Side-chain changes in a nanobody designed against nucleoside 2-deoxyribosyltransferase

The target is nucleoside 2-deoxyribosyltransferase from Candidatus Dojkabacteria.

Target sequence: MKIYFAHSTAFDYQEEYYNPIHSASWSKDFELVFPHEHNAGLYDSQGEMRSFDLVVAEVSYPSTGLGIELGWANSIGIPILCIYKKRH

Starting nanobody, numbered sequentially rather than by an antibody scheme: QVQLQESGGGLVQPGGSLRLSCAASGDIFEDLNLGWYRQAPGHQRELVAVKFLNVPAYYTESVKGRFTISRDNARKMVYLQMNSLKPEDTAVYYCNAILFRYGGSPLGIYEYWGQGTQVTVSS

A model of the two together, with the target as the first chain:
């Protein structure tokens, strides 16, 4: 199962989002894709979207880029699990 | 905390059916992402099915069309309906739950496992 972790850049996503996911034993059972962790500069999520079984989206900090990615996922039928801080 | 307890395993002939049940304790069942894993002797544990909240269930390729994961929030139960069973399905089956908790910072991820139930498919 291949999971894409979508988020805005308007927060410390490395500390608040990526690091907890990498540390969880749960995450070792899945193929994890993080858009801003690899050496490849800008990640081409549009070109890769059909390869994902699930998008996990941190939606507390809205952005145009995040909205476009979720629009792509929805248009081709990739499931989206949203997580968010209730105070936002 | 969440405690998970599987039941419904047993011995069945090829082509038969079993329904595994998993009882969850606690008051956060509706917030859990639920799954089933299996481990055959000499093999690593593998994902069988997972039901993340508000999305369709995912199944490993070898069980698609034969197995169905479901949940009952009122009874705090998760099920695995296993049809058209094959000898290759012989394993210990584990119930699993994943909780995402996002109150402060960073994201909290909690994982819970049952003790397993044996399924044996043999003539």
């Amino acid at each position: 199962m291949k999971i894409y972790f979508a988020h805005s850049t308007a927060f410390d996503y490395q500390e608040e989002y990526y690091n907890p996911i990498h540390s969880a034993s749960w995450s070792k059972d899945f193929e994890l894709v993080f858009p801003h962790e690899h050496n490849a500069g800008l990640y081409d999520s549009q070109g890769e979207m059909r390869s994902f079984d699930l998008v996990v989206a941190e939606v507390s900090y809205p952005s145009t880029g995040l909205g476009i990615e979720l629009g792509w996922a929805n248009s081709i039928g990739i499931p989206i699990l949203c997580i968010y801080k209730k105070r936002h | 905390q969440v405690q998970l307890q599987e039941s419904g395993g047993g011995l069945v002939q090829p082509g038969g059916s079993l329904r595994l049940s998993c009882a969850a304790s606690g008051d956060i069942f509706e917030d859990l992402n639920l799954g089933w894993y299996r481990q055959a002797p000499g093999h690593q544990r593998e994902l069988v099915a997972v039901k993340f909240l508000n999305v369709p269930a995912y199944y490993t390729e070898s069980v698609k069309g034969r197995f169905t994961i479901s949940r009952d929030n009122a009874r705090k139960m998760v099920y695995l309906q296993m049809n058209s069973l094959k000898p290759e399905d012989t394993a210990v089956y584990y119930c699993n739950a994943i909780l995402f908790r996002y109150g402060g910072s960073p994201l909290g991820i909690y994982e819970y496992w049952g003790q397993g139930t044996q399924v044996t498919v043999s003539s």

All structures and outcomes described here are computed predictions, not laboratory measurements.

The mutant Asn33His/Ser105Thr/Ile109Thr is expected to enhance affinity over the starting nanobody and becomes the best design so far. In CDR1, His33 rests against target Leu81, which asparagine only grazes. In CDR3, Thr105 stays beside target Glu16 but lacks the serine's hydrogen bond. Thr109 gives up target Ala24, keeps Ile21 and Trp26, and hydrogen-bonds to the Pro20 backbone. The added contacts plausibly outweigh the losses, but no single change can be credited.

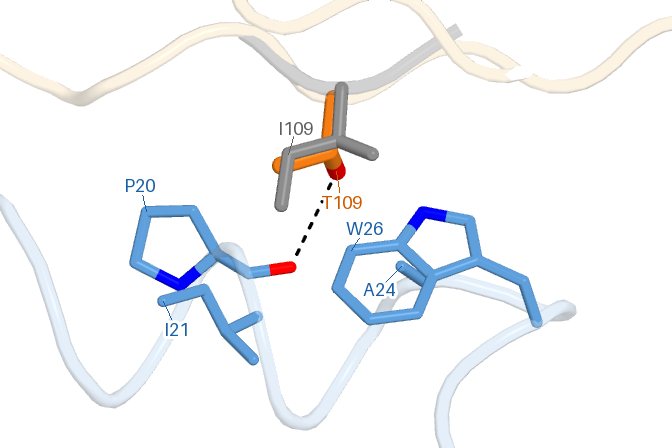
Ile109Thr, with the old side chain in gray, the new one in orange, and target Pro20, Ile21, Ala24 and Trp26 in blue. In every panel, a dashed line is a polar contact in that particular model; the text goes by what most predictions agree on, which may be fewer bonds.

Tyr58Asn/Ile98Ala/Glu111Asp is predicted to be strongly deleterious. All three side chains shrink. In CDR2, Asn58 keeps target Met1 but loses Asp53. In CDR3, Ala98 hardly reaches target Trp26, and Asp111 still hydrogen-bonds to target Ser25 but no longer lies against the tryptophan. Poorer coverage of that large aromatic ring is a likely contributor.

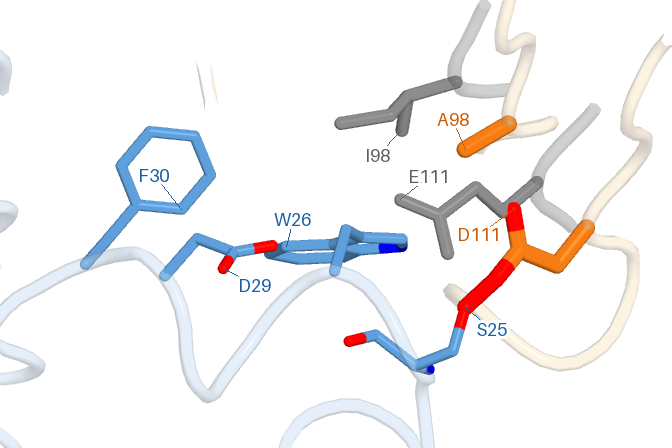
Glu111Asp and Ile98Ala, with target Ser25, Trp26, Asp29 and Phe30.

With Leu53Tyr/Val55Ala/Tyr102Val, predicted affinity is much lower. In CDR2, Tyr53 loses the leucine's marginal contact with target Leu81, and Ala55 retains target Pro79 but not Leu54. In CDR3, Val102 touches target Ile83, Tyr84 and Lys85, yet loses both the tyrosine's contact with Glu58 and its hydrogen bond to it. Shorter side chains may therefore weaken two separate patches.

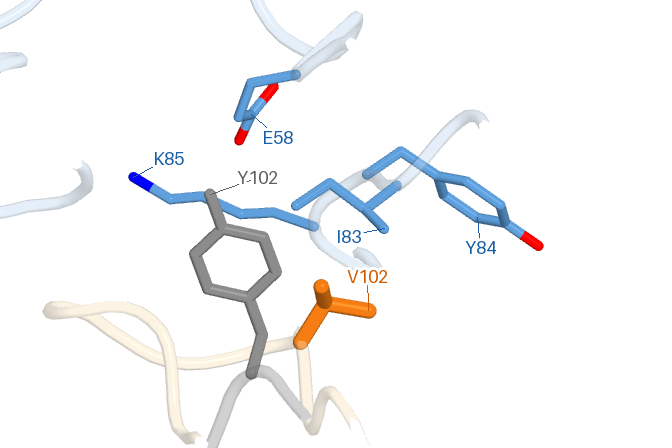
Tyr102Val, with target Glu58, Ile83, Tyr84 and Lys85.

Tyr102Ile/Leu107Ser underperforms by a wide margin in silico. Ile102 settles against target Tyr17 and Ile83, abandoning Glu58, Tyr84 and Lys85. The original Leu107, also in CDR3, nestles among target Tyr17, Pro20, Ile21 and Ile83 while its backbone hydrogen-bonds to that of Glu16. Small, polar serine loses this bond and nearly all the nonpolar contact. A new salt bridge from binder Asp31 to target Lys86 apparently cannot compensate.

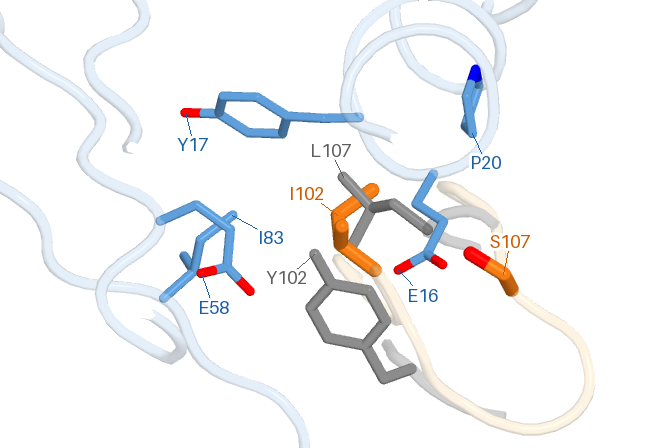
Tyr102Ile and Leu107Ser, with the old binder overlaid on the new pose and target Glu16, Tyr17, Pro20, Glu58 and Ile83 drawn.

Tyr58Pro/Tyr110Met is expected to reduce affinity. Like asparagine, Pro58 touches target Met1 but not Asp53, and it also constrains the binder's backbone. Met110 in CDR3 forfeits the tyrosine's faint contact with target Trp26, and neighboring Thr109 loses its hydrogen bond to the target's Pro20 backbone. The result is consistent with a need for a large side chain at position 58, although either change could be responsible.

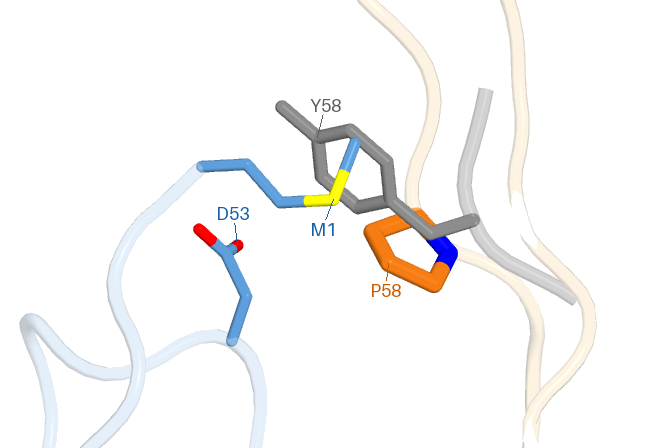
Tyr58Pro, with target Met1 and Asp53.

The mutant Phe100Ile/Tyr102Phe is predicted to be neutral and is not carried forward. Ile100 in CDR3 only skims target Trp26 and Ile83, whereas phenylalanine sits against Trp26. Phe102 cannot hydrogen-bond to target Glu58, but its ring still contacts Glu58, Tyr84 and Lys85 and adds Ile83. The tyrosine hydroxyl thus seems dispensable here, and reach may be what the valine and isoleucine at position 102 lack.

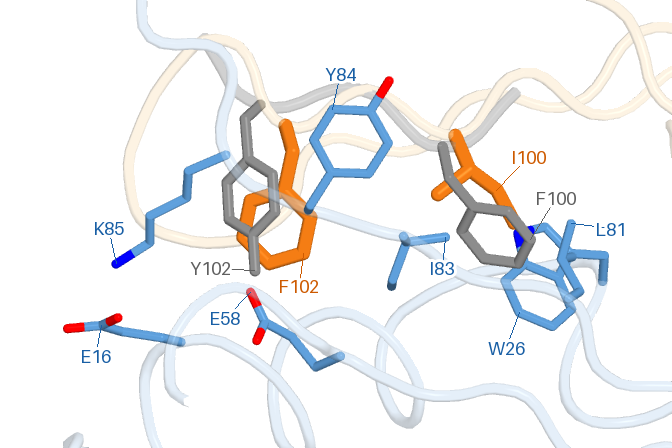
Tyr102Phe and Phe100Ile, with target Glu16, Trp26, Glu58, Leu81, Ile83, Tyr84 and Lys85.

Predicted affinity is lower for Phe52Tyr. In CDR2, Phe52 lies among the nonpolar side chains of target Met1, Leu54 and Leu81. Tyrosine keeps only Leu54, and nearby binder Val55 loses its own contact with that residue. Because this change is made alone, the cost traces to one added hydroxyl, which probably fits poorly in a hydrophobic patch where it gains no hydrogen bond to the target.

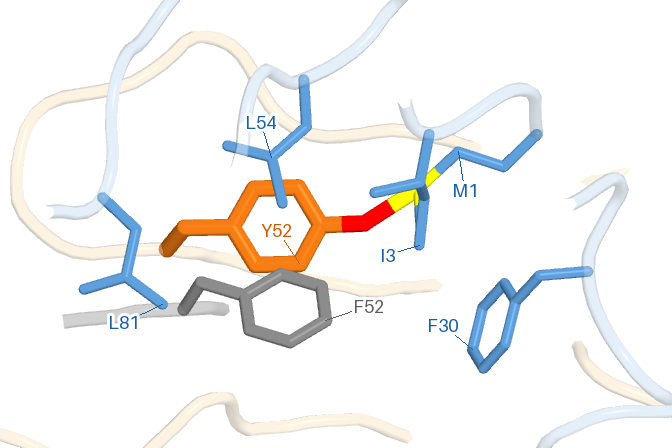
Phe52Tyr, with target Met1, Ile3, Phe30, Leu54 and Leu81.

Ile98Phe/Glu111Tyr leaves predicted affinity about the same and is not retained. Phe98 keeps target Trp26 and extends to Phe30. Tyr111 trades the glutamate's hydrogen bond with target Ser25 for one with Asp29, stays against Trp26, and removes a negative charge near the aspartate. These apparent gains may be offset elsewhere, since binder His33 parts from target Leu81 and binder Thr105 from target Glu16.

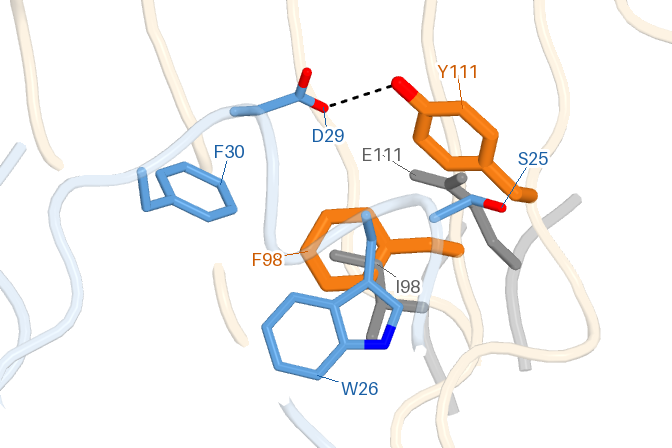
Glu111Tyr and Ile98Phe, with target Ser25, Trp26, Asp29 and Phe30.

Ile98Val/Leu107Ile underperforms in silico. Val98 still meets target Trp26. Ile107 preserves the backbone hydrogen bond to target Glu16 but loses the leucine's contacts with Tyr17, Pro20, Ile21 and Ile83, while binder Thr109 also detaches from target Pro20 and Ile21. Isoleucine branches closer to the backbone than leucine, so the contacts suggest that shape matters at position 107 as well as hydrophobicity. An effect of Val98 is not excluded.

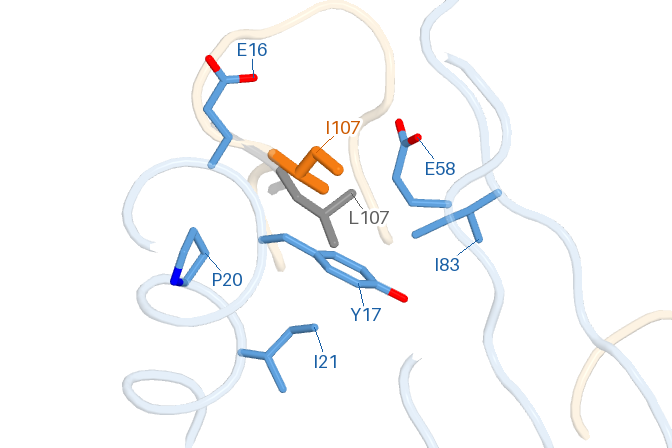
Leu107Ile, with target Glu16, Tyr17, Pro20, Ile21, Glu58 and Ile83.

Ile98Trp/Phe100Arg is expected to reduce affinity sharply. Trp98 remains against target Trp26, but Arg100 finds no consistent partner. The nanobody also sits differently on the target, and binder Leu107 loses its backbone hydrogen bond to target Glu16. A charge may be unwelcome on this nonpolar surface, or tryptophan may be too bulky at position 98; this mutant cannot distinguish the two.

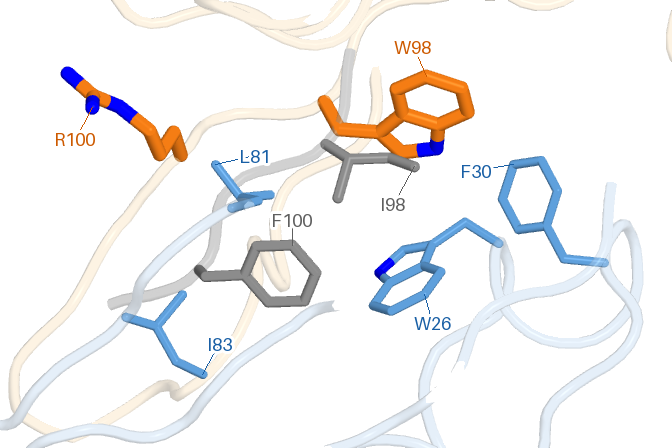
Ile98Trp and Phe100Arg, with target Trp26, Phe30, Leu81 and Ile83.

Pro106Val is predicted to be beneficial and becomes the best design so far. At this CDR3 position, proline leans on target Pro20, whereas valine contacts Glu16. Adjacent binder Thr105 gains a backbone hydrogen bond to target Lys85, although binder Thr109 loses contact with target Pro20 and Ile21. The benefit belongs to this one change, perhaps because removing the rigid proline ring lets the loop settle into a better conformation.

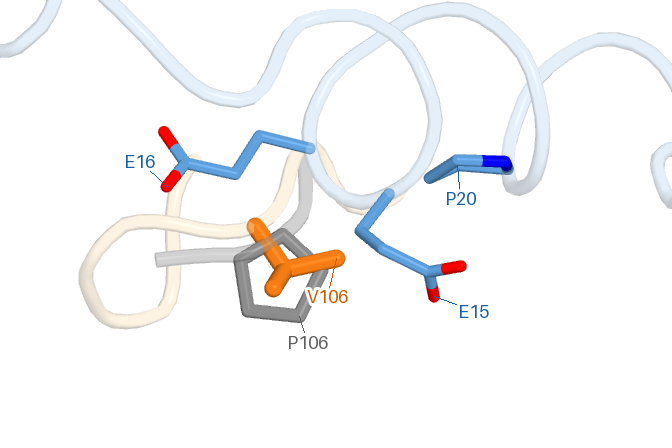
Pro106Val, with target Glu15, Glu16 and Pro20.

For Ile98Ala/Phe100Thr, predicted affinity is far lower. Ala98 does touch target Trp26 in this model, but Thr100 loses that contact and only brushes Ile83. Binder Thr109 also leaves the tryptophan, and binder His33 and Val50 lose target Leu81 and Met1, respectively. Removing hydrophobic bulk at both positions probably leaves Trp26 poorly covered and loosens the surrounding interface.

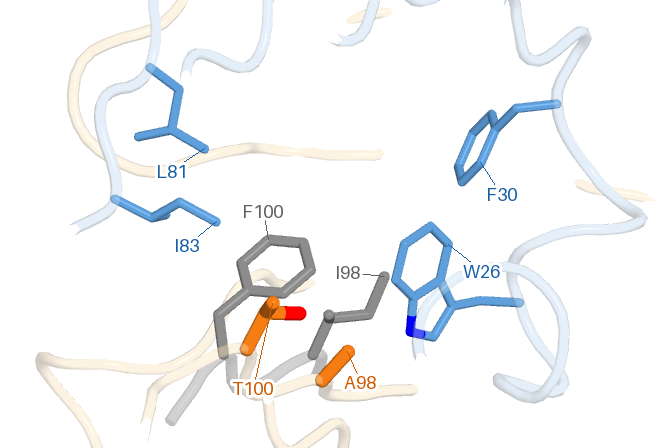
Phe100Thr and Ile98Ala, with target Trp26, Phe30, Leu81 and Ile83.

Thr105Val is predicted to be neutral, so threonine stays. Valine has nearly the same shape, with a methyl group in place of the hydroxyl, and it preserves both the contact with target Glu16 and the hydrogen bond to target Lys85. That bond comes from the binder's backbone, which probably explains why the hydroxyl is not missed.

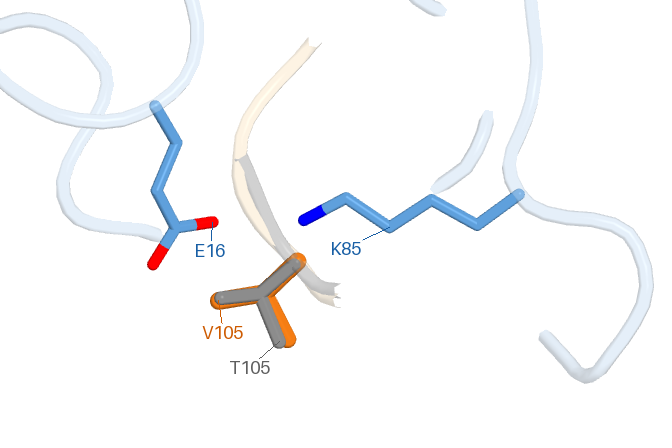
Thr105Val, with target Glu16 and Lys85.

Tyr58Trp/Thr105Lys outperforms the best design so far in silico and replaces it. Trp58 loses a hydrogen bond that the tyrosine makes to the target's Met1 backbone, but its broader ring still spans Met1 and Asp53. Lys105 keeps the contact with target Glu16 and the backbone bond to Lys85, and binder Phe52 now reaches target Phe30. More aromatic surface or a positive charge near Glu16 could help, but no salt bridge appears and neither change is tested alone.

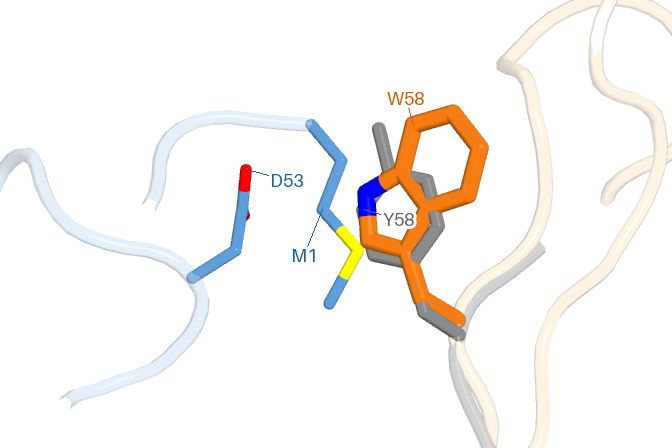
Tyr58Trp, with target Met1 and Asp53.

His33Met/Val106Trp/Thr109Met is predicted to be highly deleterious. Met33 contacts target Phe30 instead of Leu81. Trp106 keeps target Glu16 and adds a hydrogen bond to Glu15, while Met109 extends beyond target Trp26 to Pro20, Ile21 and Ala24. These richer local contacts do not explain the decline. The cost may lie elsewhere, as binder Tyr37 loses a hydrogen bond to target Asp29, and binder Phe52 and Val55 lose target Phe30 and Leu54, respectively.

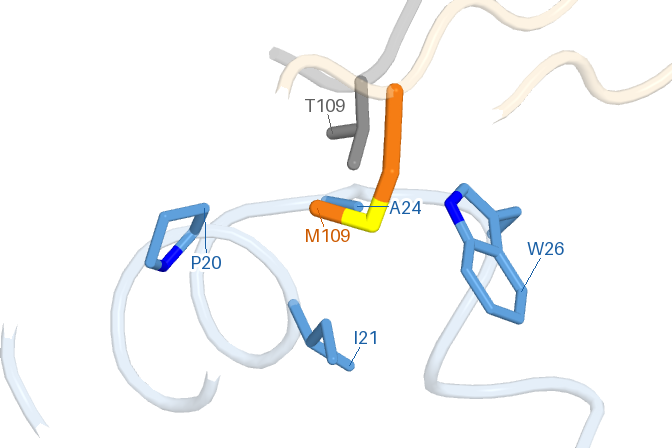
Thr109Met, with target Pro20, Ile21, Ala24 and Trp26.

Tyr102Arg has no clear effect on predicted affinity and is not adopted. Arginine forms salt bridges with target Glu16 and Glu58 and maintains contact with Tyr84 and Lys85. However, it brings a positive charge near target Lys85, and binder Lys105 loses its backbone hydrogen bond to that residue. The gains and losses may cancel. Like tyrosine and phenylalanine, arginine is long enough to reach Glu58.

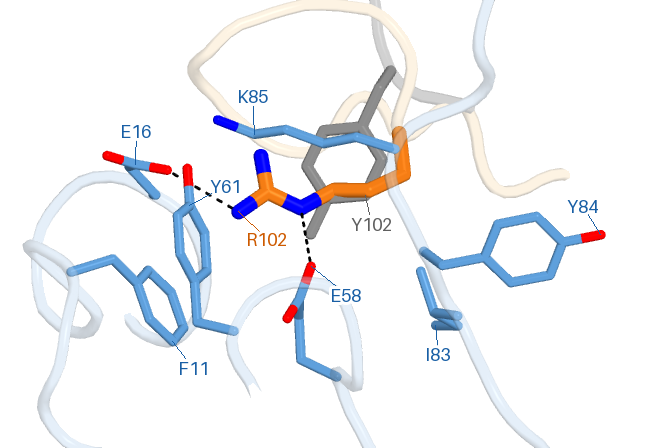
Tyr102Arg, with target Phe11, Glu16, Glu58, Tyr61, Ile83, Tyr84 and Lys85.

The best design overall carries Asn33His/Tyr58Trp/Ser105Lys/Pro106Val/Ile109Thr relative to the start. Its predicted affinity is much higher than that of the starting nanobody, and its interface is modelled with confidence.

Final sequence: QVQLQESGGGLVQPGGSLRLSCAASGDIFEDLHLGWYRQAPGHQRELVAVKFLNVPAWYTESVKGRFTISRDNARKMVYLQMNSLKPEDTAVYYCNAILFRYGGKVLGTYEYWGQGTQVTVSS

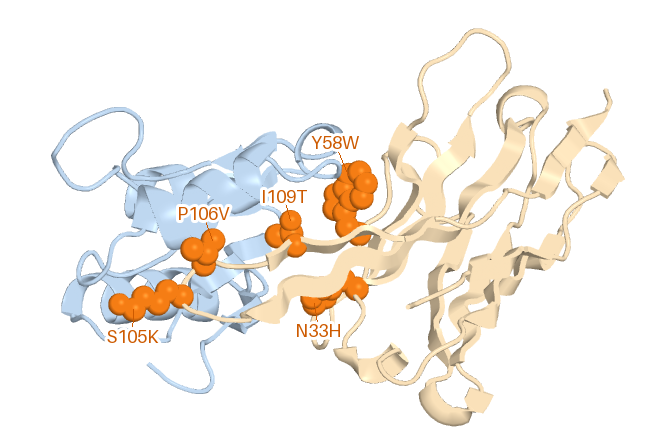
The whole final complex, with the target in pale blue, the binder in pale orange, and side chains that differ from the start as orange spheres.

The predictions favor a binder that covers this target's nonpolar surfaces with well-fitted side chains. In CDR2, they favor phenylalanine at position 52 against target Met1, Phe30, Leu54 and Leu81, valine at 55 beside target Leu54 and Pro79, and a large aromatic at 58 across target Met1 and Asp53. In CDR3, they favor sizable hydrophobic residues at 98 and 100 beside target Trp26, leucine at 107 among target Tyr17, Pro20, Ile21 and Ile83, and a long side chain at 102 that reaches target Glu58. Valine is preferred to proline at 106, while 105 accepts varied chemistry. His33 and Thr109 belong to the favored combination, though their separate contributions are unknown.

The clearest change to avoid is tyrosine at binder position 52. Mutants with several changes also argue, less directly, against small residues at 58, alanine at 98, polar or charged residues at 100, short branched residues at 102, and serine or isoleucine at 107. Extra hydrogen bonds and salt bridges do not reliably raise predicted affinity, and the predictions generally favor preserving the hydrophobic fit over adding them.